Shaping a nanobody against the sigma factor RpoE

A tryptophan projects from a helix of the target, the RNA polymerase sigma factor RpoE from Planctomycetia, and offers its broad ring to a nanobody. The surrounding site is mostly helical and mixes nonpolar side chains with charged ones, notably arginines.

Target sequence: MTQFPETRESLIVQVKNPEDRAAWEQFVSIYRPVIFRTAVARGLQDADAQDLAQQVLLAVASAIGDWEKRDGATRFRHWLARVTRNAIVNALSRGPKDPAAGGSSVQQLLAQFQQTDPETESLIDWEYRRQLYQQAAKIVRSDVQPDTWRAFELTVIDGQSNRAAADQLGKSLGTIYTARCRIMQRLRDVIAELEASEA

Starting nanobody: EVQLVESGGGLVQPGGSLTLSCAASGFTSNPDQMAWYRQAPGKKRELVAGILIIGLTPYADSVKGRFTISRDNAKNSVYLQMNSLRAEDTAVYYCAAIKDFRDPYSFKRYWGQGTLVTVSS

Modelled complex:
Amino acid sequence: MTQFPETRESLIVQVKNPEDRAAWEQFVSIYRPVIFRTAVARGLQDADAQDLAQQVLLAVASAIGDWEKRDGATRFRHWLARVTRNAIVNALSRGPKDPAAGGSSVQQLLAQFQQTDPETESLIDWEYRRQLYQQAAKIVRSDVQPDTWRAFELTVIDGQSNRAAADQLGKSLGTIYTARCRIMQRLRDVIAELEASEA
Amino acid sequence: EVQLVESGGGLVQPGGSLTLSCAASGFTSNPDQMAWYRQAPGKKRELVAGILIIGLTPYADSVKGRFTISRDNAKNSVYLQMNSLRAEDTAVYYCAAIKDFRDPYSFKRYWGQGTLVTVSS
């Protein structure tokens, strides 16, 4: 379902409503890979990173109703980075049979810490933007003709020359160049709209 | 075999400029993301700037307005233009590439060997 050009409340505001299952599913589709990739970048193996992502998402679900954006103080991704950092530190310092698992673990993840973690904040922000690109790609691919999308894939993703892509698709060079530029601009526009809807 | 080779590091005075380059080879298709990280003595490695295959560029707050990342998809290369350099920019700078697969949980990150940037009077 395309959400643009319609005005929408921030996804962060929407997930405060526990009955809005669609908003939560969209939130998870964006942020679960972000948390997972951040954990892997910090040294967790894939299975542990999956477990960590689940723990962080449970903590978010538990706390999001009370979370408030304050002017200049905290952005959601900063808060998320702190929760994620706490989970990473716990996972790296604990054995597999830690008896403190469960509800007390959620409370530990939600505890406010004084120290910032610029490394985790930067990774969260970086992986978030990458995830926005993947979501935007799904939207744009569904909105354009297959050959238009294929021109972008061949030239940008696969690194073929415009001439090689033109020959493969039976199109002119001008058609390939125009298609590639249009797709790239559409991707940037959709990413900007997705990012604005989450502010 | 995938290789990332950084170049362009060196000694520079405060307020000066450097351009770092990273050439990627061995990829069957362009990596989805390329990035520059840095590690100062006694500190953890941090992301400096990233660039998506479509040219969008997130920056660390500490370098916004001073550093510019750019990418040449045809050469599979990434560049970091560093202006108004400060002593705190002294670090080993690493090029990184991320190759994504269709599954968002399936990806691989590659690292270069690093190039030293020293900013001193």

All structures and binding effects here are computed rather than measured, and may be mistaken. Numbering is sequential along each chain and follows no antibody scheme. Each round mutates the running best binder and compares the variant with it.

Round 1 makes Phe107→Gln in the binder's CDR3 loop, where the ring rests against target Arg37 and Val40. Following this mutation, the binder is predicted to bind more weakly. It cannot be placed reliably on the target, but a polar amide plausibly makes a poor partner for valine.

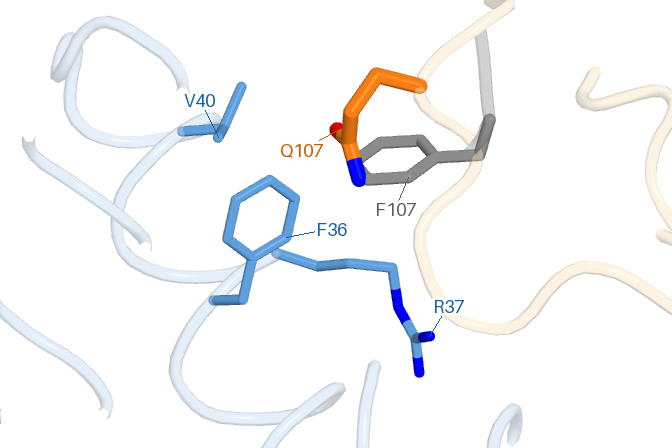
Phe107→Gln near target Phe36, Arg37 and Val40, with the old side chain gray, the new one orange and target residues blue. Throughout, dashed lines are the polar contacts of just the one model drawn; the description keeps to bonds found in a majority of the models.

Round 2 pairs Gln33→Ala in CDR1 with Phe101→Leu in CDR3. The glutamine packs against target Trp126 and Arg130 and hydrogen-bonds to the tryptophan, while the phenylalanine only grazes target Gln134. The variant's modelled affinity rises above the running best, and both mutations are carried forward. Binder Ala33 still touches the tryptophan, and Leu101 lies against target Arg130, Tyr133 and Gln134, with a backbone hydrogen bond to the last. Better seating of the leucine may outweigh a lost salt bridge between binder Asp100 and target Arg130, though neither mutation can be credited alone.

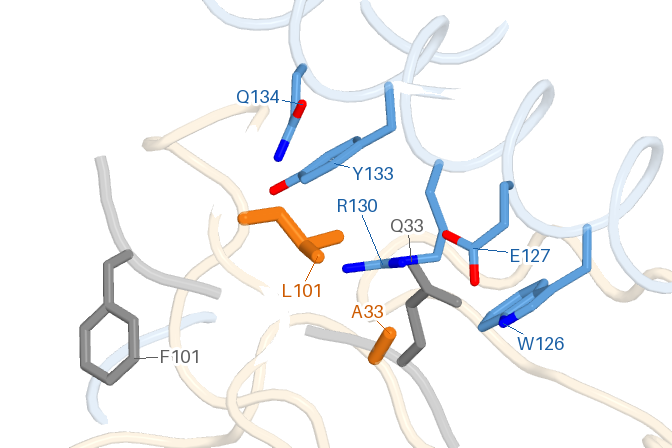
Gln33→Ala and Phe101→Leu near target Trp126, Arg130, Tyr133 and Gln134.

Round 3 makes Ile54→Phe in CDR2, where the isoleucine nestles among target Tyr133, Met184 and Leu187. Taken on its own, the mutation appears to strongly disfavor predicted binding. No dependable pose emerges, perhaps because this hydrophobic pocket cannot accommodate the shape of a rigid ring.

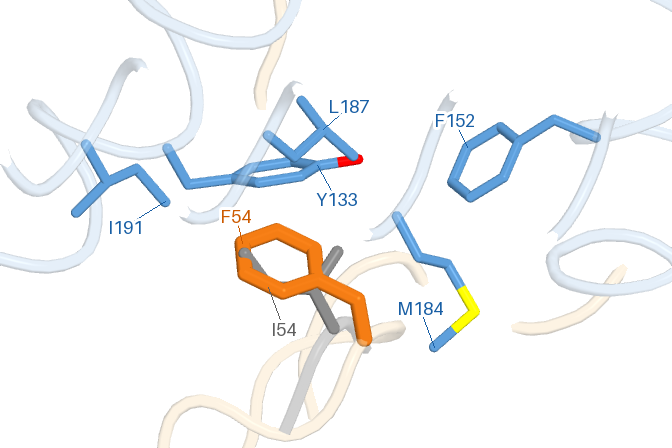
Ile54→Phe among target Tyr133, Phe152, Met184 and Leu187.

Round 4 tries Phe107→Val, replacing a ring that now contacts only target Val40. This variant gains predicted affinity and becomes the running best. Valine touches the same residue, so the contacts do not explain the gain; a compact nonpolar group may simply fit more easily.

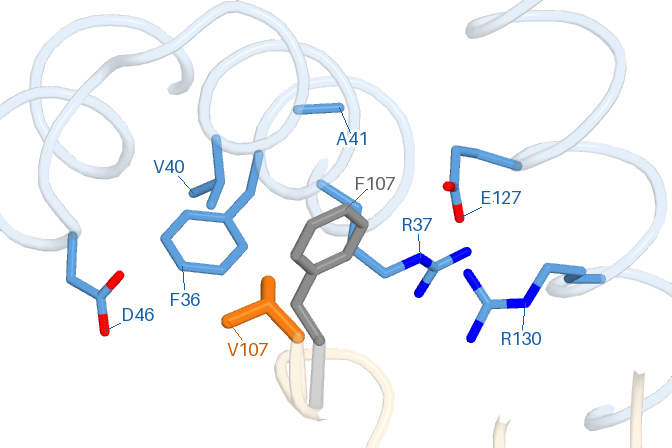
Phe107→Val beside target Phe36, Arg37 and Val40.

Round 5 makes Ile54→Lys. The isoleucine contacts target Tyr133, Met184 and Leu187, and its backbone hydrogen-bonds to target Arg188. The predicted direction for binding is steeply downward. The variant has no trustworthy pose, and the likely cost is burying a positive charge among nonpolar groups near an arginine.

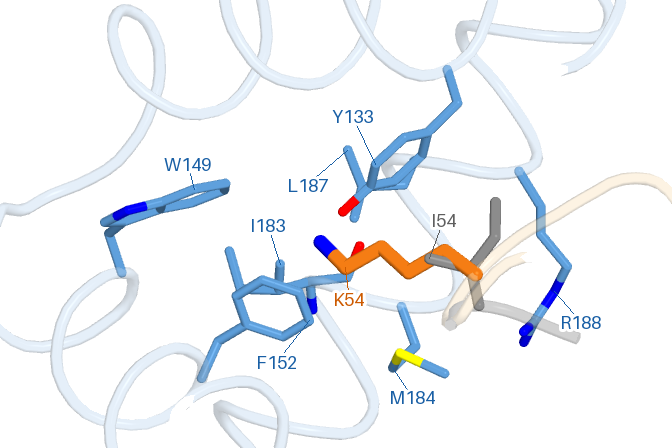
Ile54→Lys laid onto the earlier design's pose, with target Tyr133, Met184, Leu187 and Arg188.

Round 6 combines Ile53→Asp in CDR2 with Tyr105→Thr in CDR3. The isoleucine touches target Tyr133 and Val156; the tyrosine covers target Arg32, Pro33 and Phe36 and hydrogen-bonds to that arginine. For this variant, computed binding deteriorates sharply. No pose is convincing. Both mutations remove nonpolar surface, a plausible cause, but this round cannot separate their effects.

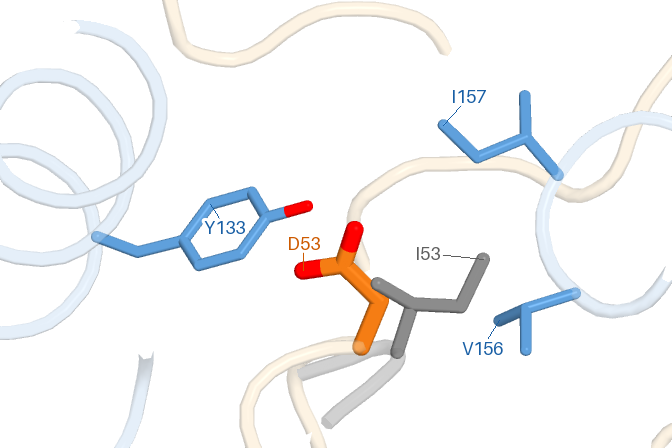
Ile53→Asp laid onto the earlier design's pose, with target Tyr133, Val156 and Ile157.

Round 7 makes Gly50→Ala in CDR2, where the glycine just brushes target Trp126. Following this mutation, the binder is expected to bind far more weakly. Alanine presses on the tryptophan and binder Leu101 gains contact with target Gln134, but binder Leu52 loses target Arg130. Even a methyl group may be enough to crowd the ring and shift nearby packing.

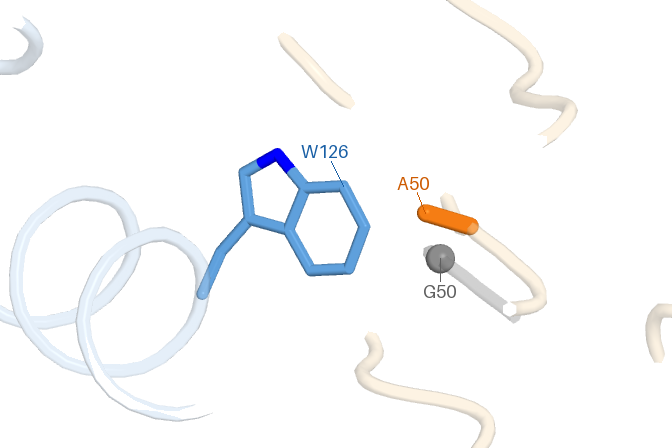
Gly50→Ala beside target Trp126.

Round 8 makes Asn30→Pro in CDR1. The asparagine's side chain hydrogen-bonds to the backbone of target Val156, and its main chain to that of target Ile157. The variant's predicted affinity sinks below the running best. Proline touches target Gly159 instead, and binder Ser29 slips from target Ile157 to Asp158. Lacking both a side-chain amide and a backbone NH, proline probably cannot sustain the pairing.

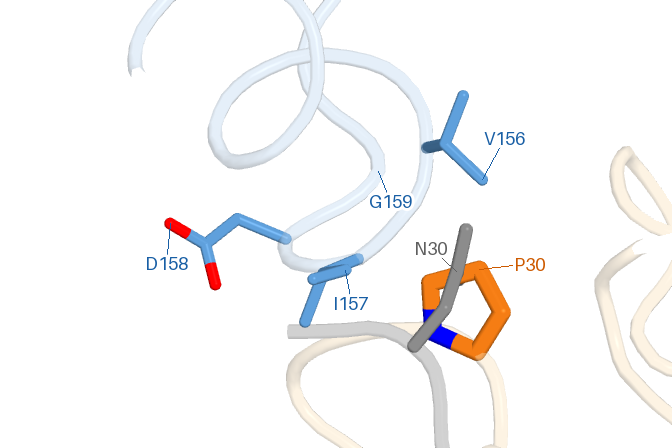
Asn30→Pro near target Val156, Ile157, Asp158 and Gly159.

Round 9 joins Ile53→Asp to Val107→Ala. The isoleucine leans on target Tyr133 and Val156, and the valine on target Val40. Taken together, the mutations appear to heavily disfavor modelled binding. The binder adopts a different pose, in which its Asp53 forms a salt bridge with target Arg188 and its Ala107 has no lasting contact. The new charge pair seems a poor exchange for the lost packing.

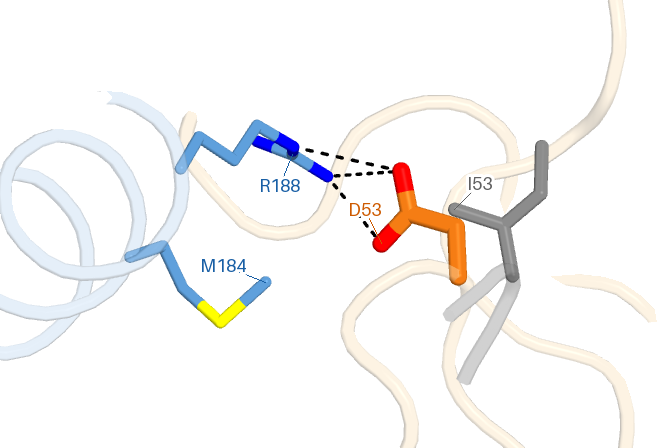
Ile53→Asp near target Met184 and Arg188, with the old binder laid onto the new pose.

Round 10 makes Pro58→Tyr in CDR2, where the proline sits against target Trp126 and Arg129. The variant gains computed affinity and is carried forward. Tyrosine stretches across target Ser122, Asp125 and Trp126 and hydrogen-bonds to the serine, while binder Asp61 no longer lies near the like charge of target Glu121. A ring with a polar tip probably suits this partly polar helix face.

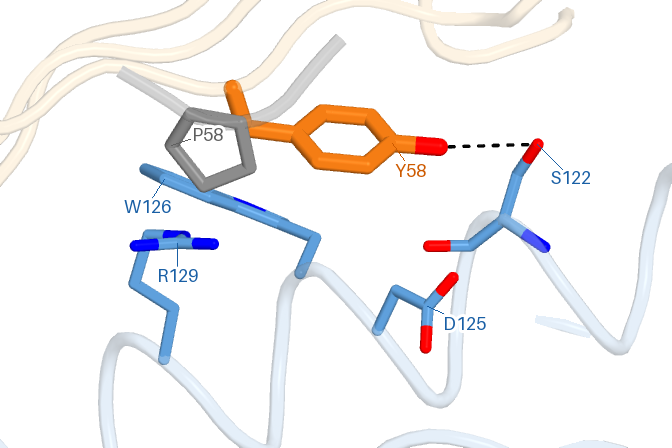
Pro58→Tyr along target Ser122, Asp125, Trp126 and Arg129.

Round 11 makes Arg102→Val and Tyr105→Phe in CDR3. The arginine has no regular target partner, and the tyrosine covers target Arg32, Pro33 and Phe36. Predicted binding moves in neither direction to speak of, so the running best stands. The valine stays unengaged, while the phenylalanine keeps the ring's contacts and adds target Gln50, suggesting that the hydroxyl is dispensable.

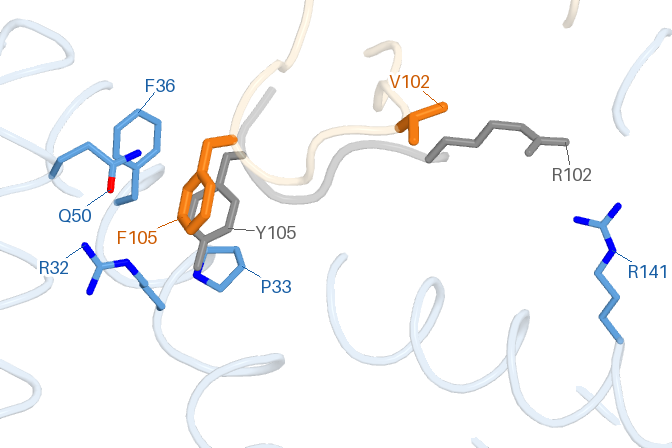
Tyr105→Phe and Arg102→Val with target Arg32, Pro33, Phe36, Gln50 and Arg141.

Round 12 couples Ile53→Gly with Val107→Tyr. The isoleucine now touches target Tyr133, Val156 and Ile157, and the valine target Phe36, Arg37 and Val40. For this variant, expected binding persists roughly unchanged, and neither mutation is kept. Glycine makes only glancing contact, and tyrosine retains only the arginine. Binder Asn30 loses hydrogen bonds to the target backbone, but binder Asn73 gains one to target Val156, which may compensate.

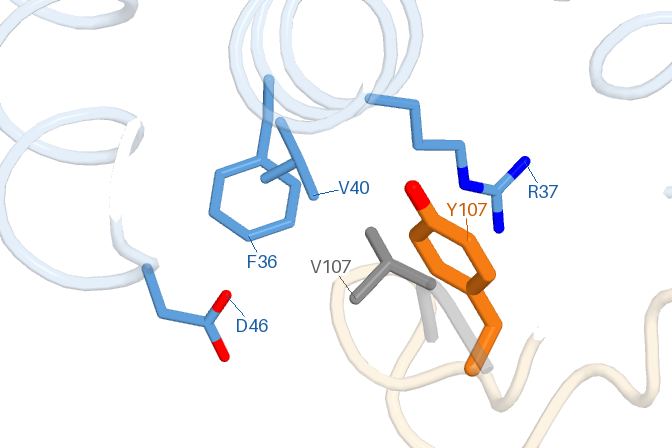
Val107→Tyr near target Phe36, Arg37, Val40 and Asp46.

Round 13 makes Ile54→Leu, in the pocket lined by target Tyr133, Phe152, Met184 and Leu187. Following this mutation, the binder is predicted to bind much more weakly. Leucine touches the same residues, so the contacts leave the loss unexplained. Because the two side chains differ only in branching, the pocket may select for shape as well as hydrophobicity.

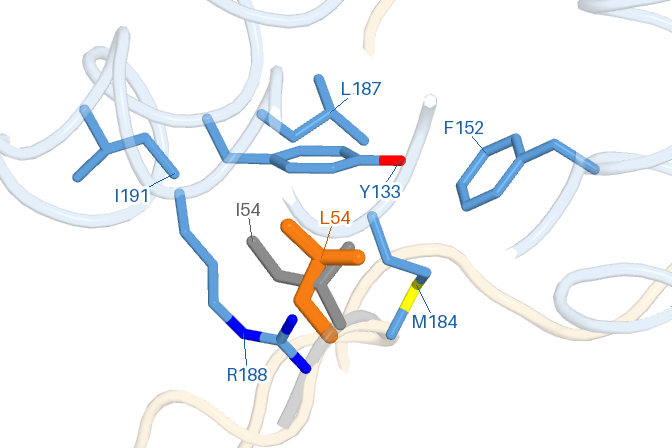
Ile54→Leu among target Tyr133, Phe152, Met184 and Leu187.

Round 14 combines Asn30→Trp with Ile54→Arg. The asparagine hydrogen-bonds to the backbone of target Val156 and Ile157, and the isoleucine occupies the same pocket as before. The variant's computed affinity sinks far below the running best. It finds no reliable placement. Lost hydrogen bonds and a bulky charge in the pocket could each contribute.

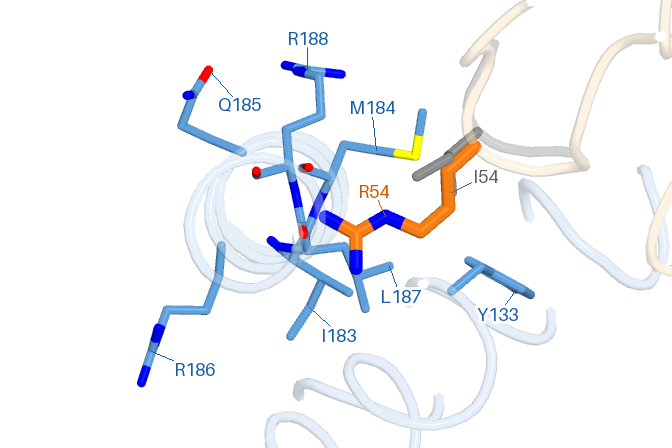
Ile54→Arg laid onto the earlier design's pose, with target Tyr133, Met184, Leu187 and Arg188.

Round 15 makes Arg102→Asp, reversing the charge of a residue with no consistent target contact. Taken on its own, the mutation appears neutral for predicted binding and is not retained. Aspartate also lacks a steady partner, which probably explains the tolerance, although binder Asp100 gains a hydrogen bond to target Gln134.

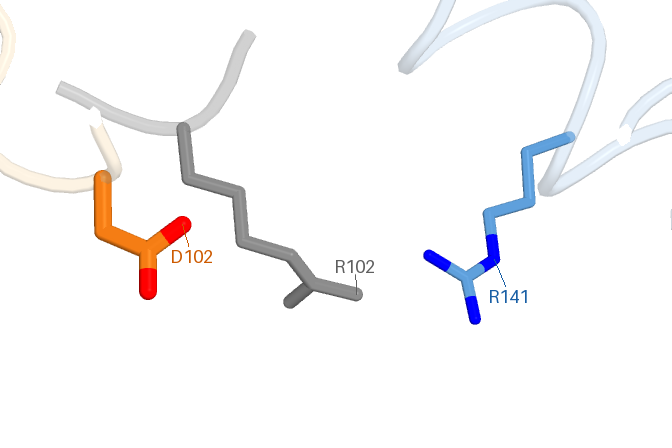
Arg102→Asp with target Arg141.

Round 16 makes Ser29→Trp in CDR1, where the serine touches target Ile157. The variant roughly keeps its modelled affinity, leaving the running best in place. Tryptophan rests on target Asp158, binder Arg102 gains a salt bridge with target Glu153, and binder Ile54 loses target Phe152. These changes may offset one another.

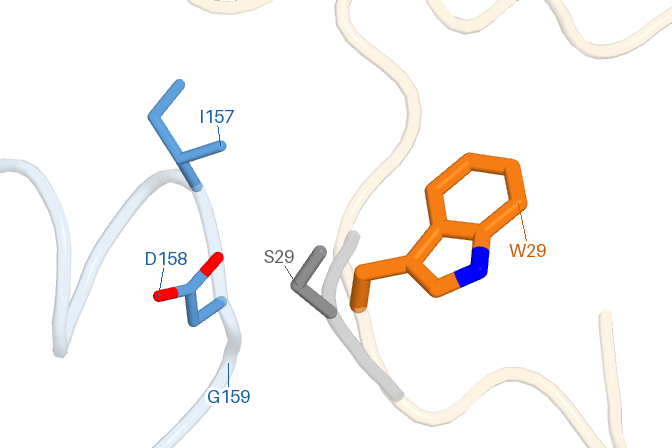
Ser29→Trp beside target Ile157, Asp158 and Gly159.

Round 17 makes Tyr105→Thr alone, removing the ring from target Arg32, Pro33 and Phe36. The predicted direction for binding is downward. Threonine reaches only the phenylalanine and is probably too small to span the patch. The loss is milder than in round 6, which suggests that Ile53→Asp added harm there, though the parent designs differ.

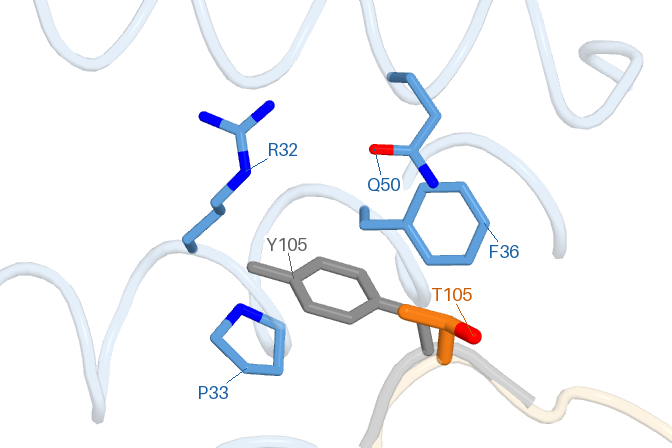
Tyr105→Thr near target Arg32, Pro33, Phe36 and Gln50.

The best design overall comes from round 10 and carries Gln33→Ala, Pro58→Tyr, Phe101→Leu and Phe107→Val. It is predicted to bind far better than the start, with a confidently modelled interface.

Final nanobody: EVQLVESGGGLVQPGGSLTLSCAASGFTSNPDAMAWYRQAPGKKRELVAGILIIGLTYYADSVKGRFTISRDNAKNSVYLQMNSLRAEDTAVYYCAAIKDLRDPYSVKRYWGQGTLVTVSS

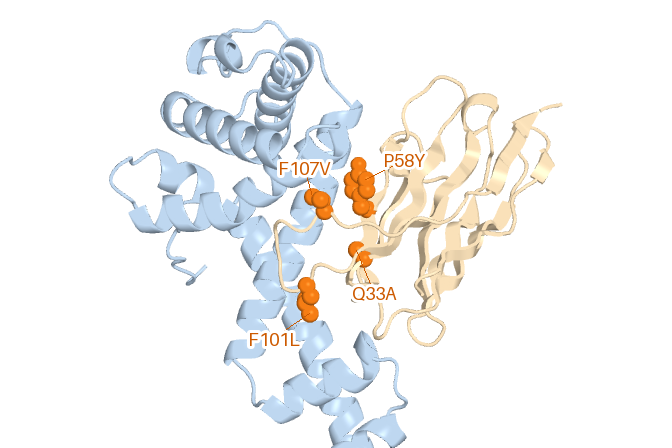
The whole final complex, with the target pale blue, the binder pale orange and side chains that differ from the start as orange spheres.

The predictions favor, above all, isoleucine at binder position 54, in the pocket of target Tyr133, Phe152, Met184 and Leu187. Aromatic and positively charged replacements fare badly, as does even leucine. Around target Trp126, they favor a binder with glycine at 50 to leave room and tyrosine at 58 to reach along the helix, together with the pairing of alanine at 33 and leucine at 101.

On the target surface from Arg32 to Val40, they favor an aromatic ring at binder position 105 over threonine, and compact valine at 107 over phenylalanine or glutamine. They also favor hydrogen bonds to the target backbone near Val156, which binder Asn30 supplies and proline cannot. Aspartate at binder position 53 looks best avoided, although it is only tried alongside other mutations. Binder positions 29 and 102 accept the substitutions tried with little predicted effect.